The target is the Regulator of ribonuclease activity B domain-containing protein from Cellvibrio.

Target sequence: MEFPNDDDGGLLQMLHEHGIDLTAPMDLEFGVHCPDEATALQIETALQAAGYKAHALYDEGDLEEGEVMTAENEESWPFWAVVVFINMVPEYHEIQRIQAHLNELAGPLGGKSDGWGAVIE

Starting antibody Fv, numbered sequentially along each chain: VH: QVQLVQSGAEVKKPGASVKVSCKAFGYTSTKLIIHWVRQAPGQGLEWVGWIGIIDGDTRYAQKFQGRVTMTRDTSISTAYMELSRLRSDDTAVYYCARFPIPWELRGRFYWGQGTMVTVSS VL: DIQMTQSPSSVSASVGDRVTIACQASQSIRKRLNWYQQRPGKAPQLLIYKASTLHSGVPSRFSGSGSGTDFTLTINSLQPEDFATYYCQQFKDPSITFGGGTKLEIK

Here is the predicted structure of the unmutated complex.
Amino acid sequence: MEFPNDDDGGLLQMLHEHGIDLTAPMDLEFGVHCPDEATALQIETALQAAGYKAHALYDEGDLEEGEVMTAENEESWPFWAVVVFINMVPEYHEIQRIQAHLNELAGPLGGKSDGWGAVIE
Amino acid sequence: QVQLVQSGAEVKKPGASVKVSCKAFGYTSTKLIIHWVRQAPGQGLEWVGWIGIIDGDTRYAQKFQGRVTMTRDTSISTAYMELSRLRSDDTAVYYCARFPIPWELRGRFYWGQGTMVTVSS
Amino acid sequence: DIQMTQSPSSVSASVGDRVTIACQASQSIRKRLNWYQQRPGKAPQLLIYKASTLHSGVPSRFSGSGSGTDFTLTINSLQPEDFATYYCQQFKDPSITFGGGTKLEIK
């Protein structure tokens, strides 16, 4: 079985080598990085309206009291995400299409697709 | 079962090299990073470095720079840590570990069982 | 590298006691500190991440606090199964470091 030489193909290669039947549906999780709370809720709503099982998540970051967001402390900013749960056949082009579709719906709101993962049973 | 399973104990002479493996089961993602941590007998925990399973990116603790090499084989979901020019104070249990990423709802944090490496004349 | 200093190195306490373990970073790590419990012969297990968030399945008698350079792990109403060594770990610097550990002895 040949897989493309990128991150999505690499993960599919690994699933195949674990003996996962890539012709059968499995539970996948897709991440979407969001710029703020209001945008995350808008993205969650937009993805749900498009038929996705989507949930917004908040990470409060670790800015100190009185500290303001700057380019120098970006790693400490509060962080919002939307996680999308999909039971699907993990086919390379479909995974690519879903990530592109998430970017299409989230991109105008400032969101960006941020990889995917699978539970191996 | 989500888990990390490591290769068996090793006994080495000073000046030799050792390569420890860590196979990941249960969950994987395009963002999966495996950390390596060691613990000398009766001592605390010491970080050695990390490797991205899919992209192969690495980072090493300064103390080990030049002596450690981390690799992986995505086809078997396995990370490797090789430590060269061994000396007696490299005697330790070597752990691999996975820490969760922010958008993972299931909190996939776990350690391998450890690999004892003994360096003696 | 960011140095992590734990105190005390060991503590003896009785079942039911409140125990406090301190961890100091050589520079601000904000809230990027985890706490681990390690029982003899076992791999470490996460107790608390990002200074104060309890990991799934950790009993509520465990709590963490602090930000910047000073951090505290508190065990309220110590139980026999809490006999273990506890480590703090910073993850502000991509080069991770651990504290020296605190061995908790019952009695």
């Amino acid at each position: 079985m040949e897989f493309p030489n990128d991150d999505d193909g690499g993960l599919l290669q690994m699933l195949h080598e674990h003996g996962i039947d890539l012709t059968a549906p499995m539970d996948l999780e897709f991440g979407v990085h969001c710029p703020d709370e209001a945008t995350a809720l808008q993205i969650e709503t937009a993805l749900q309206a498009a038929g996705y099982k989507a949930h917004a998540l908040y990470d409060e970051g670790d800015l100190e009291e009185g500290e303001v967001m700057t380019a120098e402390n970006e790693e400490s900013w509060p962080f919002w995400a939307v996680v999308v749960f999909i039971n699907m056949v993990p086919e390379y082009h479909e995974i690519q299409r879903i990530q592109a579709h998430l970017n299409e719906l989230a991109g105008p709101l400032g969101g960006k697709s941020d990889g995917w993962g699978a539970v191996i049973e | 079962q989500v888990q990390l399973v490591q290769s068996g104990a090793e006994v080495k002479k000073p000046g030799a090299s050792v390569k420890v493996s860590c196979k990941a089961f249960g969950y994987t993602s395009t963002k999966l990073i495996i950390h390596w941590v060691r613990q000398a007998p009766g001592q605390g925990l010491e970080w050695v470095g990390w490797i991205g399973i899919i992209d192969g990116d690495t980072r090493y603790a300064q103390k080990f720079q030049g002596r450690v090499t981390m690799t992986r084989d995505t086809s078997i979901s396995t990370a490797y840590m090789e430590l060269s020019r061994l000396r007696s104070d490299d005697t330790a249990v070597y752990y691999c570990a996975r820490f969760p990423i922010p958008w993972e709802l299931r909190g996939r944090f776990y350690w391998g069982q450890g690999t004892m490496v003994t360096v003696s004349s | 590298d960011i140095q992590m200093t734990q105190s005390p190195s060991s503590v003896s306490a009785s079942v039911g006691d409140r125990v406090t373990i301190a961890c100091q970073a050589s520079q601000s790590i904000r809230k990027r500190l985890n706490w681990y419990q390690q029982r003899p012969g076992k791999a470490p297990q996460l107790l608390i991440y990002k200074a104060s968030t309890l990991h799934s399945g950790v009993p509520s008698r465990f709590s963490g606090s602090g930000s910047g350079t000073d951090f505290t792990l508190t065990i309220n109403s110590l139980q026999p199964e809490d006999f273990a060594t506890y480590y703090c770990q910073q993850f502000k610097d991509p080069s991770i470091t651990f504290g020296g550990g605190t061995k908790l002895e019952i009695k």

All structures and binding effects described here are predicted by computation, and none was measured in a lab.

Light R30->W ranks far lower than the starting design, which serves as the parent. The arginine lies against target D62 and S76, hydrogen bonds to S76 and forms a salt bridge with E67. The variant cannot be placed reliably on the target, but the likely problem is a bulky neutral ring where an acidic patch favors a positive charge.

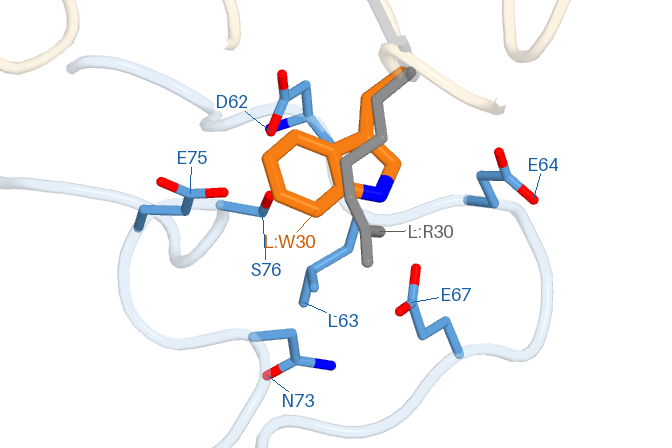
Light R30->W near target D62, E67 and S76, overlaid on the parent's pose, with the old side chain gray, the new one orange and target residues blue. Here and below, any dashes link polar atoms that lie close in one sampled model; the description keeps to bonds found in a majority of the models.

Light S28->L is predicted to be very damaging. In the parent, this CDR-L1 serine hydrogen bonds to target E64. Leucine has no hydroxyl and would put a greasy group beside a carboxylate, which may be why no trustworthy complex emerges.

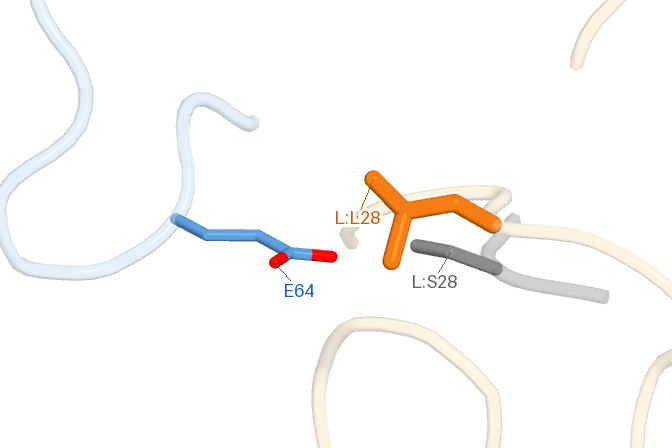
Light S28->L beside target E64, overlaid on the parent's pose.

Heavy W103->Q + heavy R106->W is predicted to bind far worse. In CDR-H3, W103 covers target strand residues E29, G31, G115 and W116 and hydrogen bonds to D114, while heavy R106 pairs with target E29. Glycines leave a strand's surface open for a broad ring, and glutamine probably cannot fill that space. The salt bridge is removed too, and the variant's binding mode is uncertain, so neither substitution can be blamed alone.

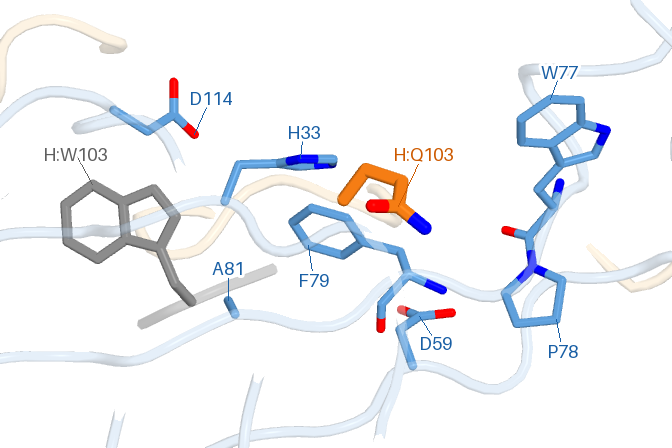
Heavy W103->Q overlaid on the parent's pose, with target residues including H33, F79 and D114.

With heavy Y27->Q, the design ranks much lower. This CDR-H1 tyrosine rests on target G117, A118 and V119, a stretch of small or nonpolar residues. A flexible amide is presumably a poor replacement for a flat ring there, though the modelled complex is too uncertain to show what glutamine does.

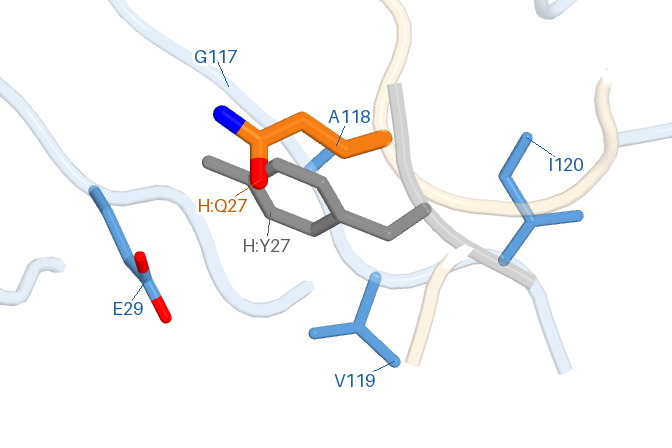
Heavy Y27->Q near target E29 and G117 through I120, overlaid on the parent's pose.

Light I96->W is predicted to be highly advantageous, and this variant becomes the parent. Neither side chain at this CDR-L3 position keeps a steady contact with the target, yet the Fv shifts. Heavy framework residues K23 and F25 settle against target helix residue M14, and K23 gains a salt bridge with target E17. Meanwhile, heavy G26 and T28 give up their backbone hydrogen bonds to target I120 and A118, respectively, and T28 leaves M14. The effect looks indirect, perhaps through the way the two variable domains fit together.

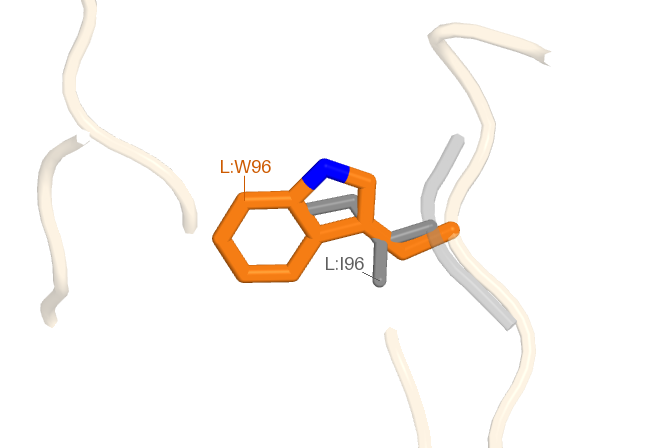
Light I96->W, with no target residue near enough to be drawn.

On this new parent, light R30->I ranks far lower. Here the arginine lies along target D62 and E64, hydrogen bonds to the D62 backbone and still pairs with E67. Isoleucine can make neither polar interaction, and the variant has no dependable placement. Since an aromatic and an aliphatic replacement both fare badly, the position probably needs charge and hydrogen bonding more than bulk.

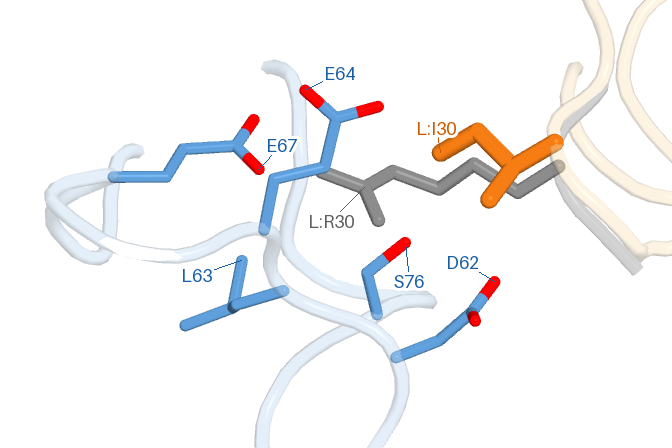
Light R30->I near target D62, E64 and E67, overlaid on the parent's pose.

Heavy P102->A is predicted to be very harmful. Both proline and alanine touch target F79, so the contacts alone do not explain the drop. Proline restricts its own backbone and may hold CDR-H3 in a shape that presents the neighboring heavy W103.

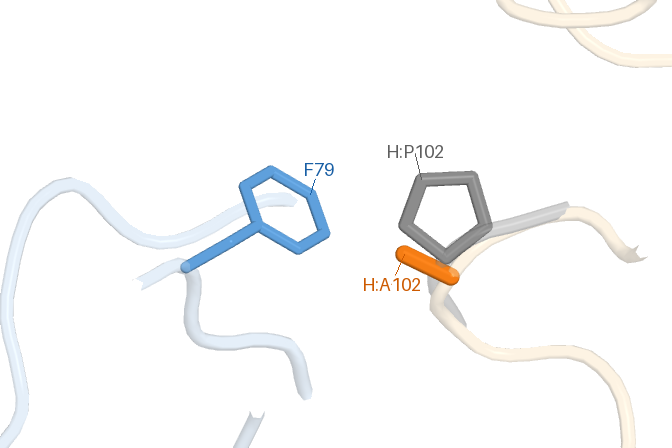
Heavy P102->A beside target F79.

The pair heavy T28->A + heavy S29->R ranks lower than the parent. T28 sits against target L11 and W116, with a backbone hydrogen bond to W116, and heavy S29 hydrogen bonds to target D114. In the variant, the alanine's backbone bonds to target A118 instead, and the arginine only grazes L11, W116 and G117. The Fv moves, and heavy K23 and F25 lose their hold on the target helix. The two small hydroxyl residues may help align CDR-H1 along the target strand, but their effects cannot be separated here.

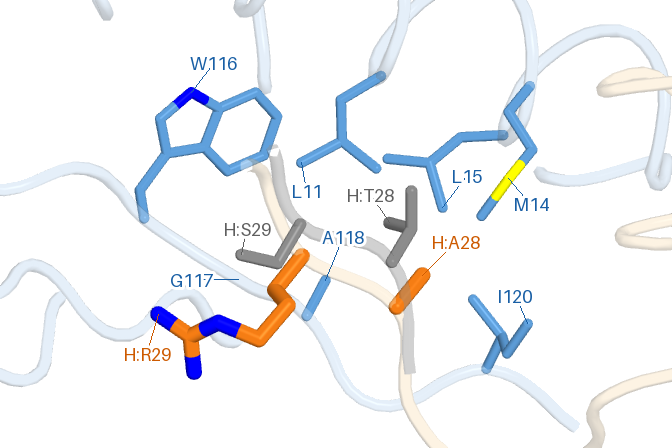
Heavy T28->A + heavy S29->R near target L11, W116, G117 and A118, with the parent overlaid on the variant's pose.

Heavy Y27->W is predicted to bind worse. In the current parent, tyrosine contacts target E29, G117 and A118 and hydrogen bonds to E29. Tryptophan spreads over E29, F30 and G115 through G117 without that bond. Heavy G26 also loses its backbone bond to target A118, and heavy S77 replaces heavy I76 against target M14. The larger ring seems to gain surface at the expense of well-placed hydrogen bonds.

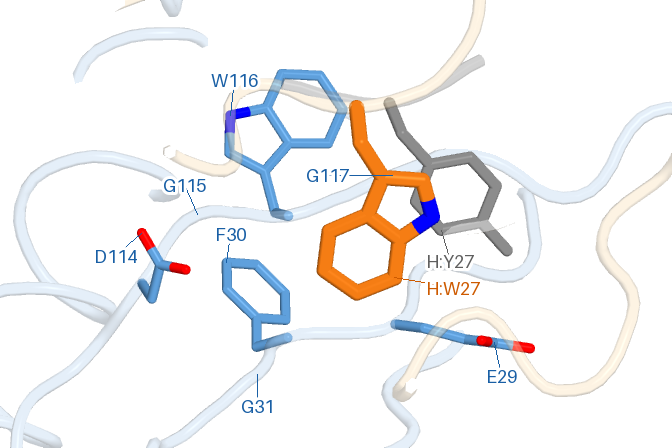
Heavy Y27->W among target E29 through G31 and D114 through G117.

Light P94->K is predicted to be helpful and is carried forward alongside light W96. The proline makes no lasting contact, whereas the lysine lies against target E75 and hydrogen bonds to it through its backbone. Light D93 gains a backbone bond to E75 as well, although this brings like charges close. Lysine supplies both the backbone NH that proline lacks and a positive charge near an acidic helix, and either could contribute.

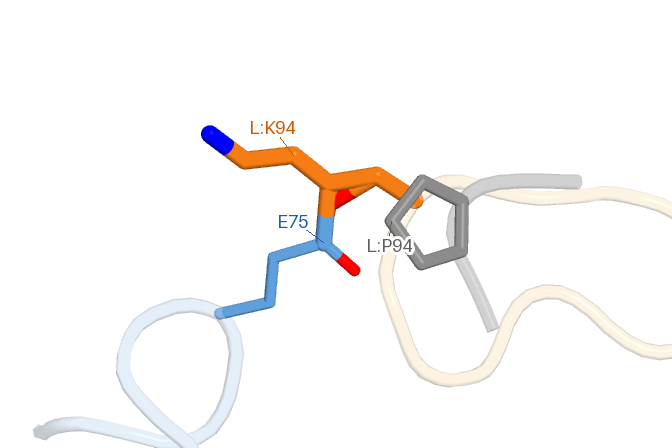
Light P94->K beside target E75.

A variant with heavy I54->K + light R32->H ranks lower. The lysine keeps isoleucine's contact with target D7 and adds a salt bridge to it. The histidine still touches target D62 and hydrogen bonds to it, but lacks arginine's salt bridge there and its bond to the E75 backbone. Heavy W103 also loses some contact with target D114. Losses around the light chain plausibly outweigh the new charge pair, though neither substitution is tested alone.

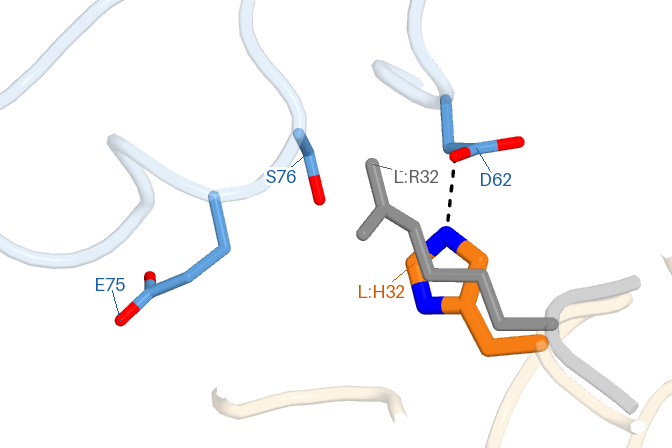
Light R32->H near target D62, E75 and S76.

For heavy P102->V, the prediction is much worse binding. Valine keeps the contact with target F79 and also reaches D59. Elsewhere, heavy Y27 trades its packing on target E29 and A118 for W116, and heavy V2 leaves target H18. Both alanine and valine touch F79 yet rank far below proline, which suggests that the ring's control of loop shape is what matters.

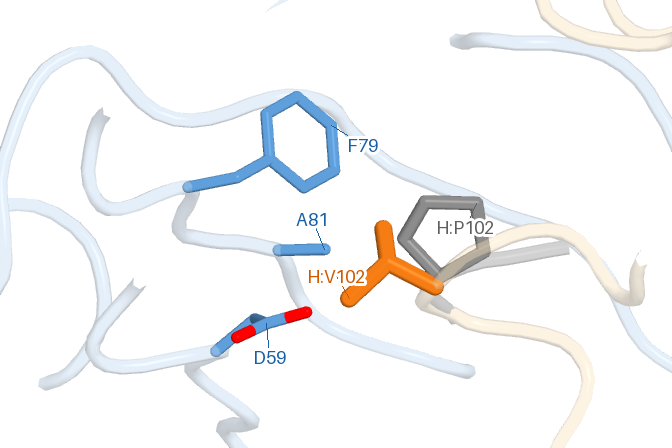
Heavy P102->V near target D59, F79 and A81.

Heavy G26->P is predicted to be severely damaging. Glycine forms a backbone hydrogen bond with target A118, while proline only brushes I120. The Fv shifts so that heavy T28 takes over the A118 bond, and heavy K23 and F25 come off target M14. With its constrained backbone and missing amide hydrogen, proline probably cannot pair with the strand as glycine does.

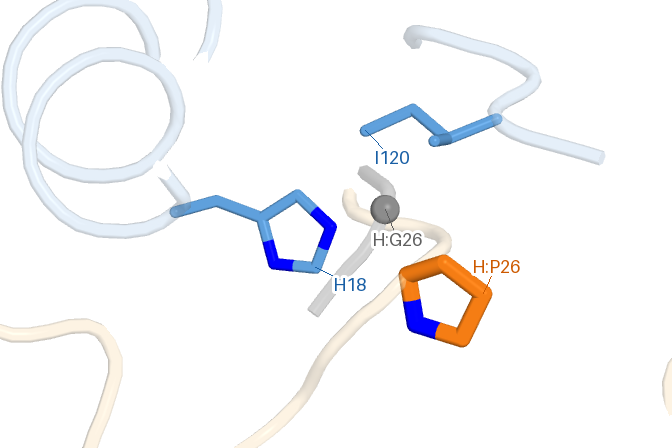
Heavy G26->P near target H18 and I120, with the parent overlaid on the variant's pose.

Heavy T30->F ranks far lower. Threonine hydrogen bonds to target D114 through both its backbone and its side chain. Phenylalanine instead leans on target D7, L11 and G115, the Fv is displaced, and heavy K23 loses target M14 and E17. The added nonpolar contact apparently does not make up for losing a compact polar anchor.

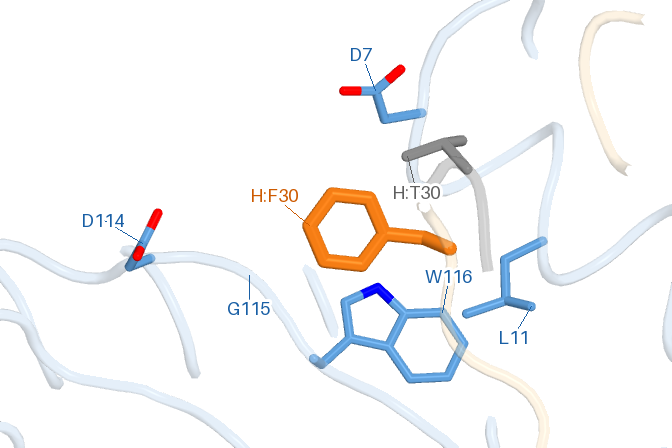
Heavy T30->F near target D7, L11, D114 and G115, with the parent overlaid on the variant's pose.

Heavy F99->P + light K50->E is predicted to bind better, and both substitutions are kept. The CDR-H3 proline rests on target E75, whereas phenylalanine has no steady target contact. Light K50 only skims target D59 and G61 in the parent, and the glutamate sits near D62, a pairing of like charges that would normally be unfavorable. Elsewhere, heavy K31 and R59 gain salt bridges with target E74 and E72, respectively, while light R30 loses its bonds to target E67 and S76. The benefit may come from this wider rearrangement, and it cannot be assigned to either substitution.

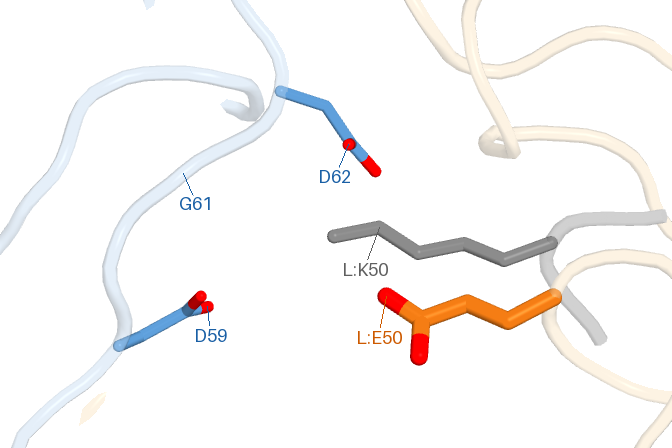
Light K50->E near target D59, G61 and D62.

The best design overall carries heavy F99->P + light K50->E + light P94->K + light I96->W. It ranks far higher than the start, and its interface is predicted with confidence.

Final sequence: VH: QVQLVQSGAEVKKPGASVKVSCKAFGYTSTKLIIHWVRQAPGQGLEWVGWIGIIDGDTRYAQKFQGRVTMTRDTSISTAYMELSRLRSDDTAVYYCARPPIPWELRGRFYWGQGTMVTVSS VL: DIQMTQSPSSVSASVGDRVTIACQASQSIRKRLNWYQQRPGKAPQLLIYEASTLHSGVPSRFSGSGSGTDFTLTINSLQPEDFATYYCQQFKDKSWTFGGGTKLEIK

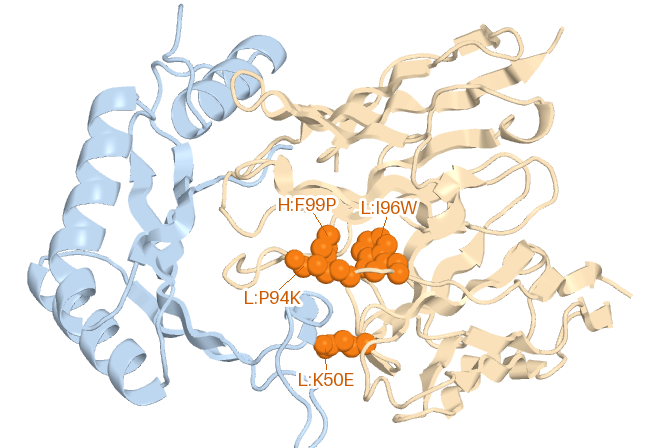
The whole final complex, with the target pale blue, the binder pale orange and the side chains that differ from the start as orange spheres.

The predictions favor a binder that pairs with the target strand from D114 to A118 and covers the surface beside it with aromatic rings. Heavy G26 and T28 supply the backbone pairing, and small hydroxyl residues at heavy 29 and 30 hydrogen bond to target D114. Tyrosine is preferred to glutamine or tryptophan at heavy 27. Heavy W103 lies over target G31 and G115, with proline favored beside it at heavy 102, against target F79. On the target helix, M14 takes nonpolar contact from heavy K23, F25 and I76, and E17 pairs with the lysine.

Across the target's acidic stretch from D59 to E75, the predictions mostly favor positive charges and hydrogen bond donors: serine at light 28, arginine at light 30 and 32, lysine at light 92 and 94, and heavy K31 and R59. Light E50 is an exception, supported only in combination with heavy P99. Tryptophan is strongly favored at light 96 despite having no steady target contact.

The changes to avoid, by these predictions, are hydrophobic replacements at light 28 and 30, a bulky ring at heavy 30, proline at heavy 26 and loss of proline at heavy 102. An extra contact or salt bridge is not enough when it comes with a disturbed loop or broken hydrogen bonds elsewhere.